Engineer: The target is a MADF domain-containing protein from Obtectomera, possibly just one domain of it: MACSKEKEVLFNVLDLYRDMPYLWLKSHKDYSNQPLRTEGFRVLLEIYKTFDEKATVKTIKNKLMNMRTNANARFANELAAVFSRV

The starting binder is a nanobody: QVQLVESGGGLVQAGGSLRLSCAASGSISNFHFIGWYRQAPGKERELVAAIIRSGNIQYADSVKGRFTISRDNAKNTVYLQMNSLKPEDTAVYYCNFYGRLYRGGRTEAYDYWGKGTPVTVSS

Predicted structure:
């Protein structure tokens, strides 16, 4: 269960992530655009580091993957809003 | 091309205030992320405050309640109001605009940085 501080930070990460469909929409024309993906995840990481200063790109990628897998169990309302456009 | 110019840095006593400005040479209304970062000597650059395109704001815990980020789209300027300054706030402060640019049928990220404005907080 994420603490309230982490939930606030993750909400902002997810809000920005939603605006970067090339990171999660496999049909997006830039889905395989590695430079664009690298820059996108860097910015998401910078936001997440305000909670966990030791986080890496791997940390945020795993967190996003787990939230997509467990959407109904943890952040159902927030994640539904993020992924409602998929 | 967008150029960013920071101003408002300087020397201030602990407990004092400074207001940083970041003037953009073009529109800042078409961004994903606007951020203030800082880098102290011997440390990694860190995010201090950010405005996300939705209007949501994120602060580093170390500045929460003391710093306020804001923007004026008509002036293409973003601000960082820094109150109750501490010696540990001493750093070079940078503004950053991150967004997407659709040009010629391609998506490109634009990632503009200012040159930085030094802030020194003396005890």
């Amino acid at each position: 269960m994420a603490c309230s501080k982490e939930k606030e930070v993750l909400f902002n990460v997810l809000d920005l992530y939603r605006d970067m469909p090339y990171l999660w929409l496999k049909s997006h024309k830039d889905y395989s655009n590695q430079p664009l993906r690298t820059e996108g995840f860097r910015v998401l990481l910078e936001i997440y580091k305000t909670f966990d200063e030791k986080a890496t790109v791997k940390t945020i990628k795993n967190k996003l993957m787990n939230m997509r897998t467990n959407a109904n169990a943890r952040f159902a309302n927030e994640l539904a809003a993020v992924f409602s456009r998929v | 091309q967008v150029q960013l110019v920071e101003s408002g840095g300087g020397l201030v006593q602990a407990g004092g205030s400074l207001r940083l400005s970041c003037a953009a040479s073009g529109s800042i209304s078409n961004f994903h992320f606007i951020g203030w970062y800082r880098q102290a000597p011997g440390k990694e650059r860190e995010l201090v405050a950010a405005i996300i395109r939705s209007g949501n704001i994120q602060y580093a815990d170390s500045v929460k309640g003391r710093f306020t980020i804001s923007r004026d789209n008509a002036k293409n300027t973003v601000y960082l109001q820094m109150n109750s300054l501490k010696p540990e706030d001493t750093a070079v402060y940078y503004c950053n605009f991150y967004g997407r640019l659709y040009r010629g049928g391609r998506t490109e990220a634009y990632d503009y940085w200012g040159k930085g404005t030094p802030v020194t907080v003396s005890s």

How does it sit?

Analyst: All structures and binding outcomes here are computed, not measured. Numbering is sequential along each chain, with no antibody scheme. CDR2 lies along the target helix bearing Asn12, Asp15 and Asp19, while Phe33 of CDR1 rests on target Val43 and Ile47. In CDR3, Tyr98 meets target Met20, Glu39 and Val43, and Thr107 reaches a target loop at Asp30. The framework adds salt bridges to target Lys5 and Glu8.

Engineer: What verdict would you give Y59L for binding the target?

Analyst: Neutral; predicted binding is flat. This CDR2 position only grazes target Thr50 as either tyrosine or leucine, so there seems little to gain or lose. The starting design remains the incumbent, our best so far.

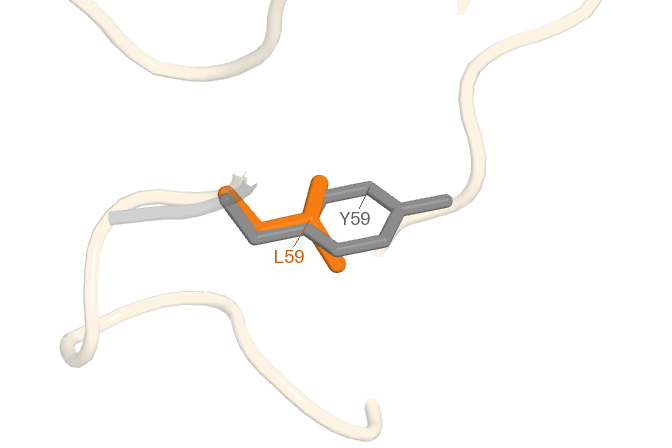
Y59L, with the old side chain gray and the new one orange; target residues, blue in other close-ups, are too distant to appear. The close-ups each come from a single predicted structure, whose polar contacts are dashed; only those that persist from model to model count as bonds in the text.

Engineer: So if I introduce G105T, R106K and A109L in CDR3, does binding go down?

Analyst: No, it is predicted to hold steady. Thr105 gains a backbone hydrogen bond to target Lys29, position 106 still has no lasting partner, and Leu109 trades target Glu39 for Tyr22 and Leu36. The new contacts bring no net benefit, and none of the mutations is kept.

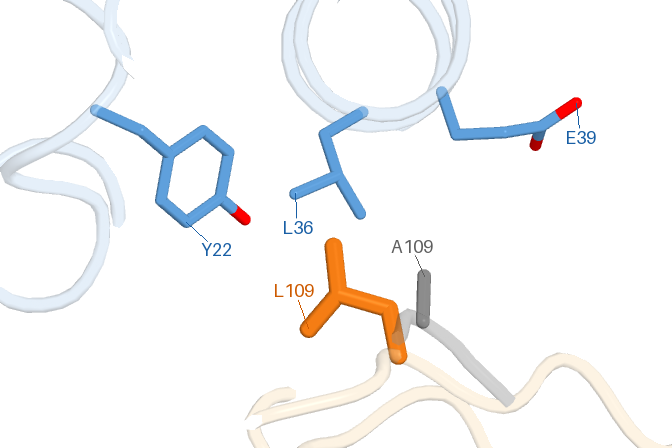
A109L with target Tyr22, Leu36 and Glu39.

Engineer: Weaker or stronger: the binder with F33N?

Analyst: Weaker in the prediction, so Phe33 stays. Its ring covers target Val43 and Ile47, a hydrophobic patch that a small polar asparagine probably suits poorly. The variant cannot be placed reliably, so its own contacts are unknown.

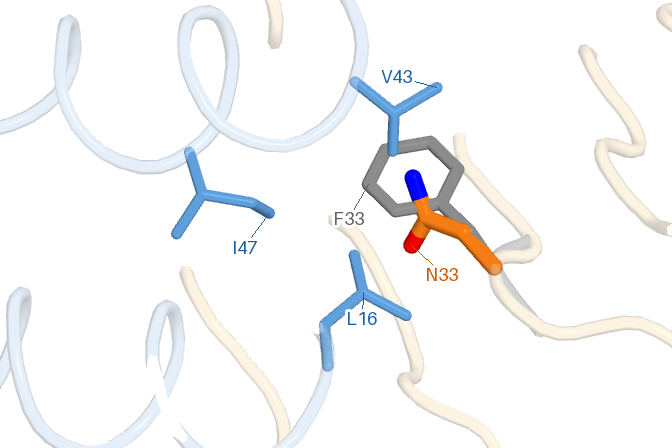
F33N with target Leu16, Val43 and Ile47.

Engineer: What is your verdict on I52V in CDR2?

Analyst: Unfavourable; predicted binding goes down. Ile52 lies against target Asn12, and valine, one carbon shorter, may fill that space less well. That is only an inference, since the variant's placement is uncertain. The incumbent stands.

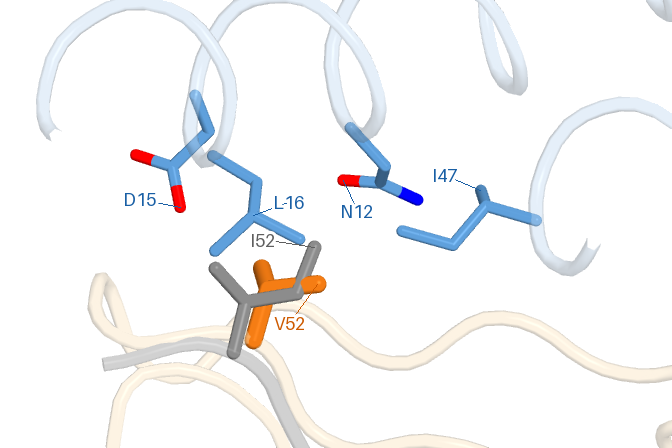
I52V with target Asn12, Asp15, Leu16 and Ile47.

Engineer: If I introduce Y102D, does binding go down?

Analyst: No, it is predicted to go up. Tyr102 in CDR3 has no consistent partner, whereas aspartate just reaches target Lys29. Attraction between opposite charges may help, though the contact is marginal. Binder Leu47 loses its packing on target Thr50. This variant becomes the incumbent.

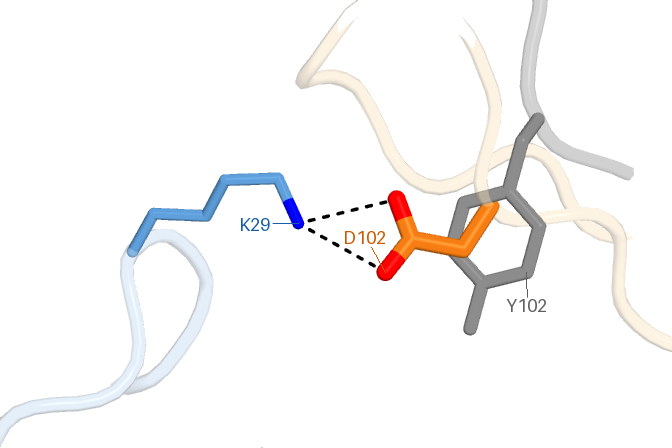
Y102D with target Lys29.

Engineer: Weaker or stronger with T107D added?

Analyst: Stronger, as modelled. Thr107 in CDR3 hydrogen-bonds to target Lys29 and Asp30 and touches Leu36. Aspartate forms a salt bridge with that lysine and backbone hydrogen bonds to target Asp30 and Asn33, which plausibly outweigh the like charge of Asp30 nearby. Binder Ile57 also gains a backbone hydrogen bond to target Asn12. The incumbent now carries Y102D and T107D.

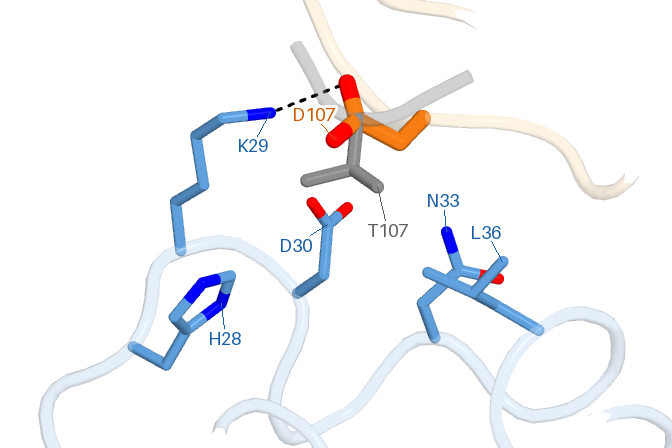
T107D with target His28, Lys29, Asp30, Asn33 and Leu36.

Engineer: How would you judge I57P, Y59L and G105N together?

Analyst: Very unfavourable; predicted binding falls sharply. Position 57 in CDR2 loses its backbone hydrogen bond to target Asn12, position 105 in CDR3 loses one to target Lys29, and position 59 leaves target Thr50 as the binder shifts. Proline constrains the backbone and lacks an amide hydrogen, making it a suspect, but this variant does not isolate it. All three are dropped.

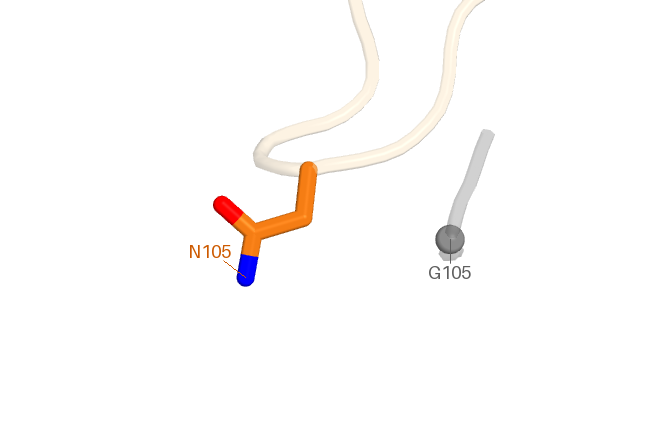
G105N, with the old binder laid onto the new pose and no target residue near enough to draw.

Engineer: So if I introduce R53D, does binding go down?

Analyst: Yes, it drops in the prediction. In the incumbent, Arg53 of CDR2 rests against target Asp19. Aspartate keeps that contact but puts two negative charges together, which likely repel. The binder also loses backbone hydrogen bonds from Ile57 and Gly105. Arg53 stays.

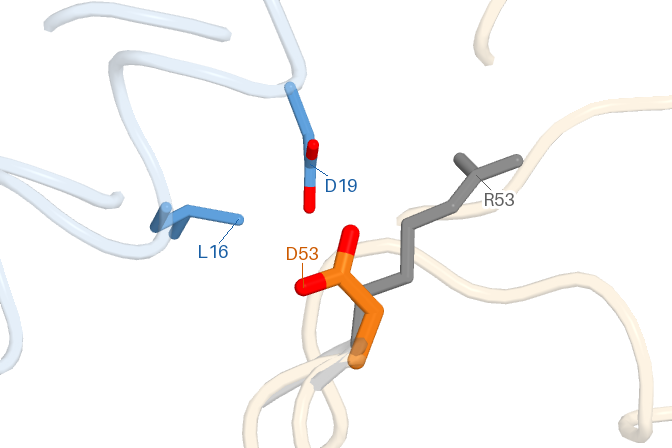
R53D with target Leu16 and Asp19.

Engineer: Weaker or stronger: the binder with Q58F, Y59D and Y98W?

Analyst: Much weaker, by prediction. In CDR2, Phe58 adds packing on target Ile47 but cannot make glutamine's hydrogen bond to target Asn12, and Asp59 has no stable contact. In CDR3, Trp98 reaches target Met20 and bonds to Glu39, but loses tyrosine's bond to the target backbone at Gly40. Binder His32 comes off target Leu16 and Met20. The added bulk may disturb the fit, though no single mutation can be blamed. None is kept.

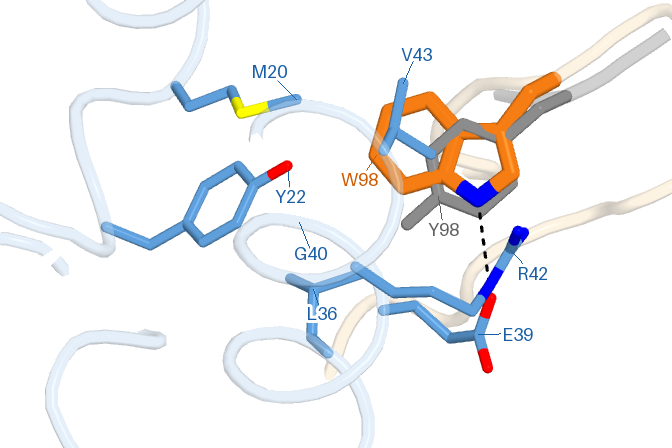
Y98W with nearby target residues, including Met20, Glu39, Gly40 and Val43.

Engineer: What verdict would you give I52M?

Analyst: Unfavourable; computed binding goes down. Ile52 now nestles against target Asn12, Asp15 and Leu16. Methionine loses the Asp15 contact, and binder His32 and Arg53 lose packing too. A longer, more flexible chain may seat CDR2 less well, and the incumbent is unchanged.

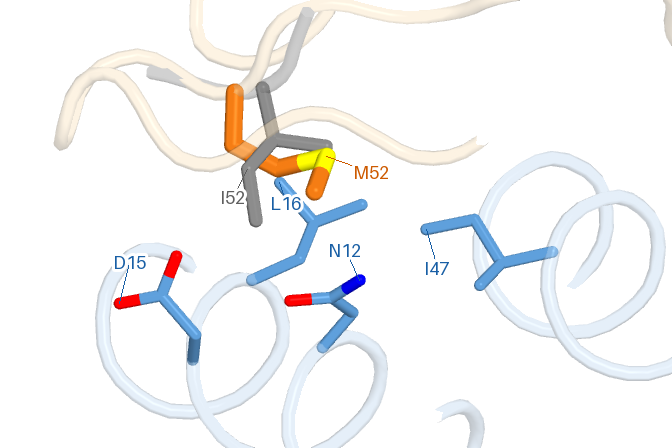
I52M with target Asn12, Asp15, Leu16 and Ile47.

Engineer: Does binding go down with R106P?

Analyst: No, it is expected to hold steady. Proline gives up this CDR3 arginine's hydrogen bond to target Asn33. Some other contacts go too, while framework Tyr37 and Leu47 gain new ones, perhaps in compensation. The mutation is not carried forward.

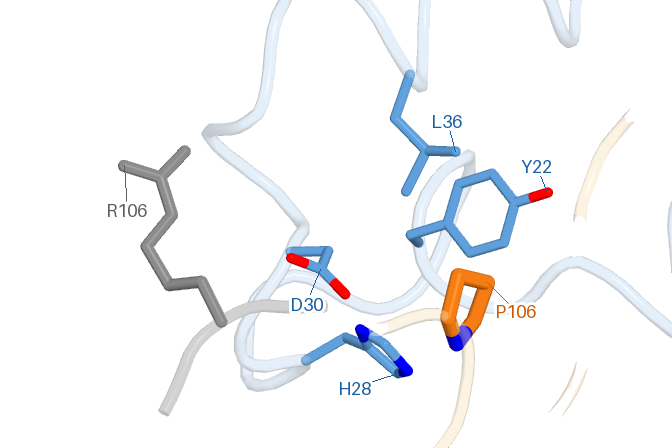
R106P, with the old binder laid onto the new pose, beside target Tyr22, His28, Asp30 and Leu36.

Engineer: Weaker or stronger with I52L, R100I and D107T?

Analyst: Stronger in the prediction. Leu52 keeps target Asn12 and Asp15 but leaves Leu16. In CDR3, Arg100 lay on target Tyr22 and Leu36, whereas Ile100 meets target Met20, a natural hydrophobic partner. The restored Thr107 gives up the salt bridge to target Lys29, but hydrogen-bonds to Asp30 without a charge clash and covers Tyr22 and Leu36. Binder Arg53 regains its salt bridge to target Asp19. Credit belongs to the set, and the incumbent now carries I52L, R100I and Y102D.

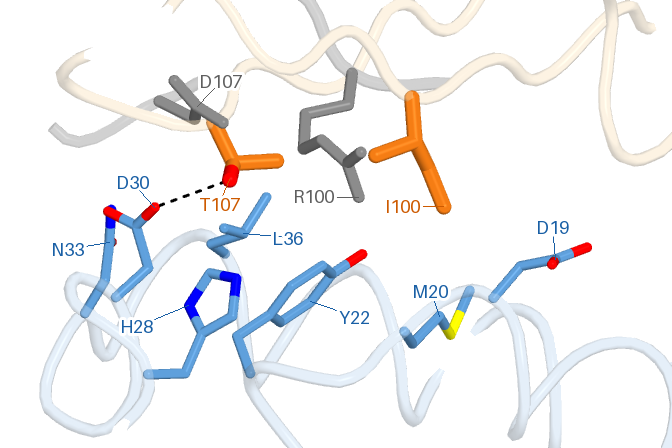
D107T and R100I with nearby target residues, including Met20, Tyr22, Asp30 and Leu36.

Engineer: What is the verdict on I57T?

Analyst: Neutral; modelled binding is flat. Both residues make the CDR2 backbone hydrogen bond to target Asn12, which suggests that the main chain matters more here than the side chain. Ile57 stays.

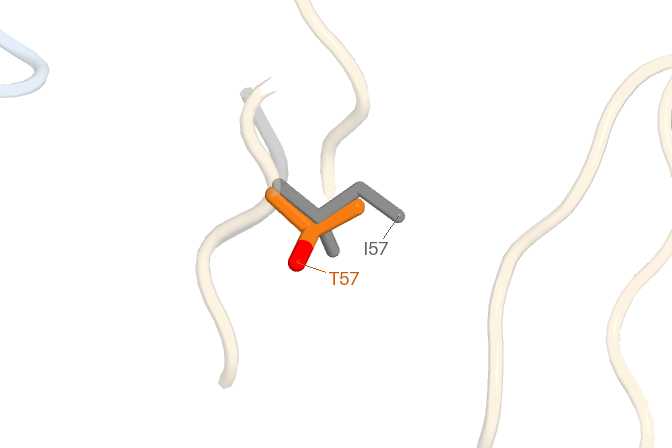
I57T, with no target residue near enough to draw.

Engineer: If I introduce A109L alone, does binding go down?

Analyst: No, it holds steady in the prediction. Ala109 in CDR3 skims target Leu36 and Glu39, and leucine presses more fully against both. The contacts do not explain why that brings no gain. Ala109 stays.

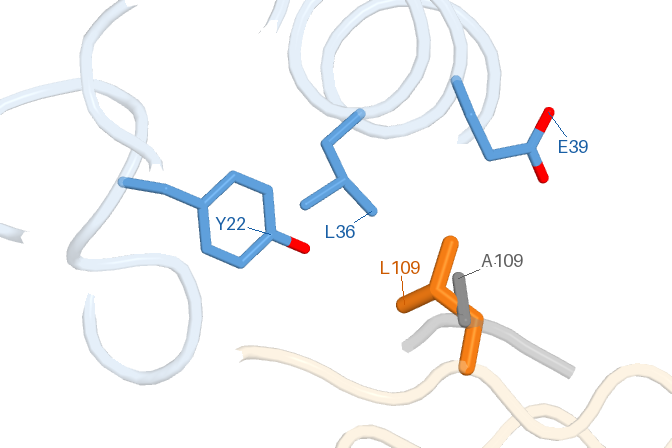
A109L with target Tyr22, Leu36 and Glu39.

Engineer: Weaker or stronger: S54A, N56L and Y59W in CDR2?

Analyst: Weaker, as computed. Ser54 and Asn56 both hydrogen-bond to target Asp15, and neither new side chain can. Leu56 instead lies against target Phe11, Asn12 and Asp15, while position 59 still only brushes target Thr50. Depriving a carboxylate of its polar partners is a likely cost, although the mutations are not separated. The incumbent stands.

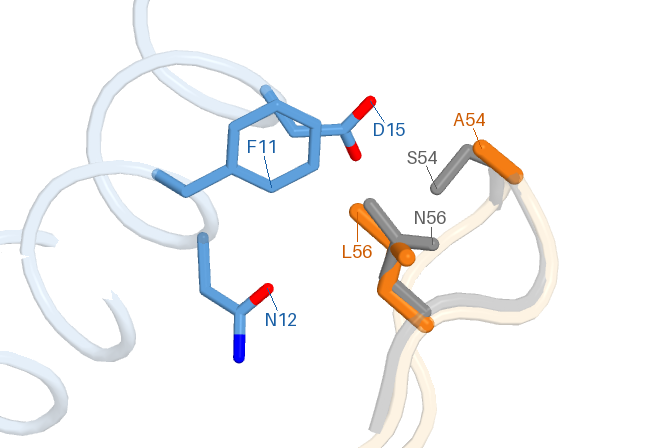
N56L and S54A with target Phe11, Asn12 and Asp15.

Engineer: How would you judge Y98I?

Analyst: Neutral; predicted binding is about the same. Isoleucine keeps this CDR3 position on target Val43 but lets go of Met20 and Glu39, and binder Arg53 loses its salt bridge. Binder His32 picks up target Leu16, Met20 and Tyr22, which may offset the losses. Tyr98 is retained.

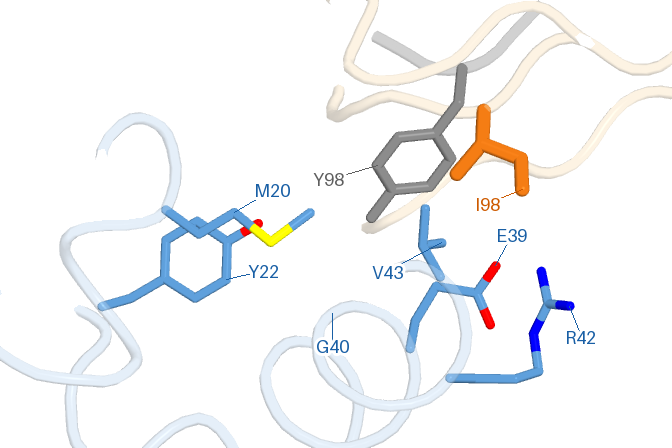
Y98I with nearby target residues, including Met20, Glu39 and Val43.

Engineer: Does binding go down with G105T alone?

Analyst: No, it is predicted to stay level. Glycine and threonine both make only glancing contact with target Lys29, so this part of CDR3 seems to have room for a small side chain without profiting from it. Gly105 stays.

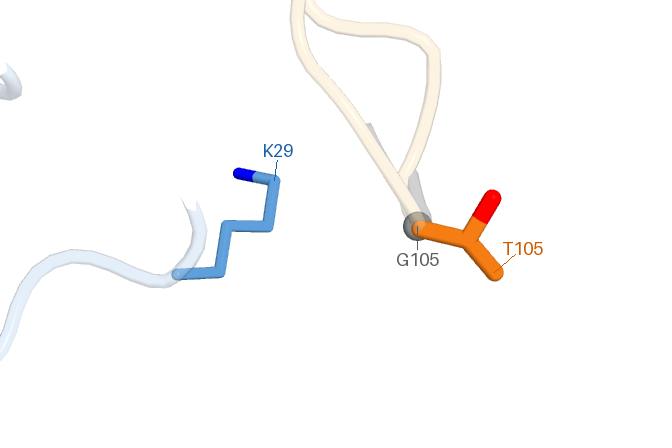
G105T with target Lys29.

Engineer: Weaker or stronger: the binder with L52Y?

Analyst: Far weaker, by prediction. Tyrosine keeps target Asn12 but exchanges Asp15 for Ile47. Binder Ser54 and Ile57 lose their hydrogen bonds to target Asp15 and Asn12, and binder Phe33 slips off target Val43. The ring is probably too bulky to let CDR2 lie close to the helix, so Leu52 stays.

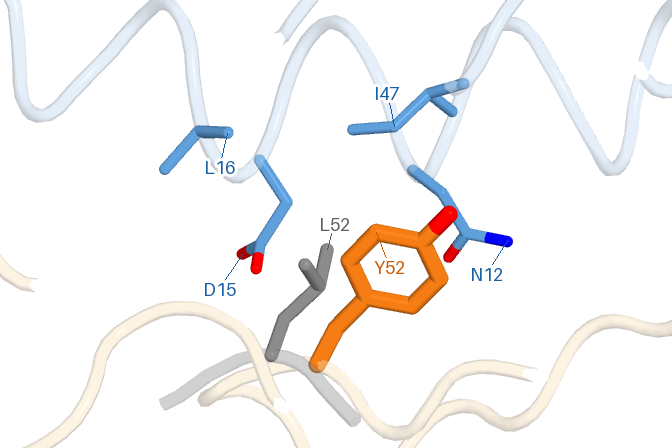
L52Y with target Asn12, Asp15, Leu16 and Ile47.

Engineer: Which design comes out best overall?

Analyst: The one carrying I52L, R100I and Y102D: QVQLVESGGGLVQAGGSLRLSCAASGSISNFHFIGWYRQAPGKERELVAAILRSGNIQYADSVKGRFTISRDNAKNTVYLQMNSLKPEDTAVYYCNFYGILDRGGRTEAYDYWGKGTPVTVSS

It is predicted to bind far better than the start, and its interface is modelled with confidence.

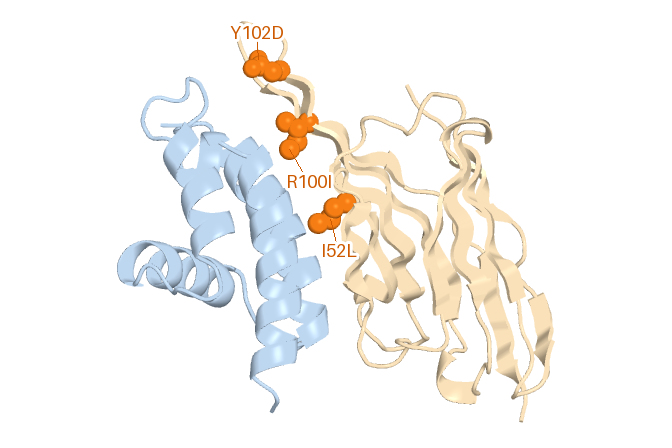
The final complex, with the target pale blue, the binder pale orange and side chains that differ from the start as orange spheres.

Engineer: What does this target want from a binder?

Analyst: The predictions favour a closely fitting CDR2. That means a medium aliphatic side chain at 52, leucine or isoleucine, surrounded by polar partners for the target helix: Arg53 for target Asp19, Ser54 and Asn56 for target Asp15, and Gln58 and the backbone of 57 for target Asn12. Support for 54, 56 and 58 comes only from combined mutations.

They also favour hydrophobic cover, with Phe33 on target Val43 and Ile47 and, as part of a set, Ile100 on target Met20. Near the target loop, an acid at binder position 102 suits target Lys29, while 107 can engage target Asp30 as threonine or aspartate, with the better choice perhaps depending on the other mutations. Binder positions 59, 105, 106 and 109 tolerate the single changes tried without gain, as do 57 with threonine and 98 with isoleucine.

The predictions argue against valine, methionine or especially tyrosine at 52, asparagine at 33, an acid at 53, and combinations that strip CDR2 of its hydrogen bonds to target Asn12 and Asp15.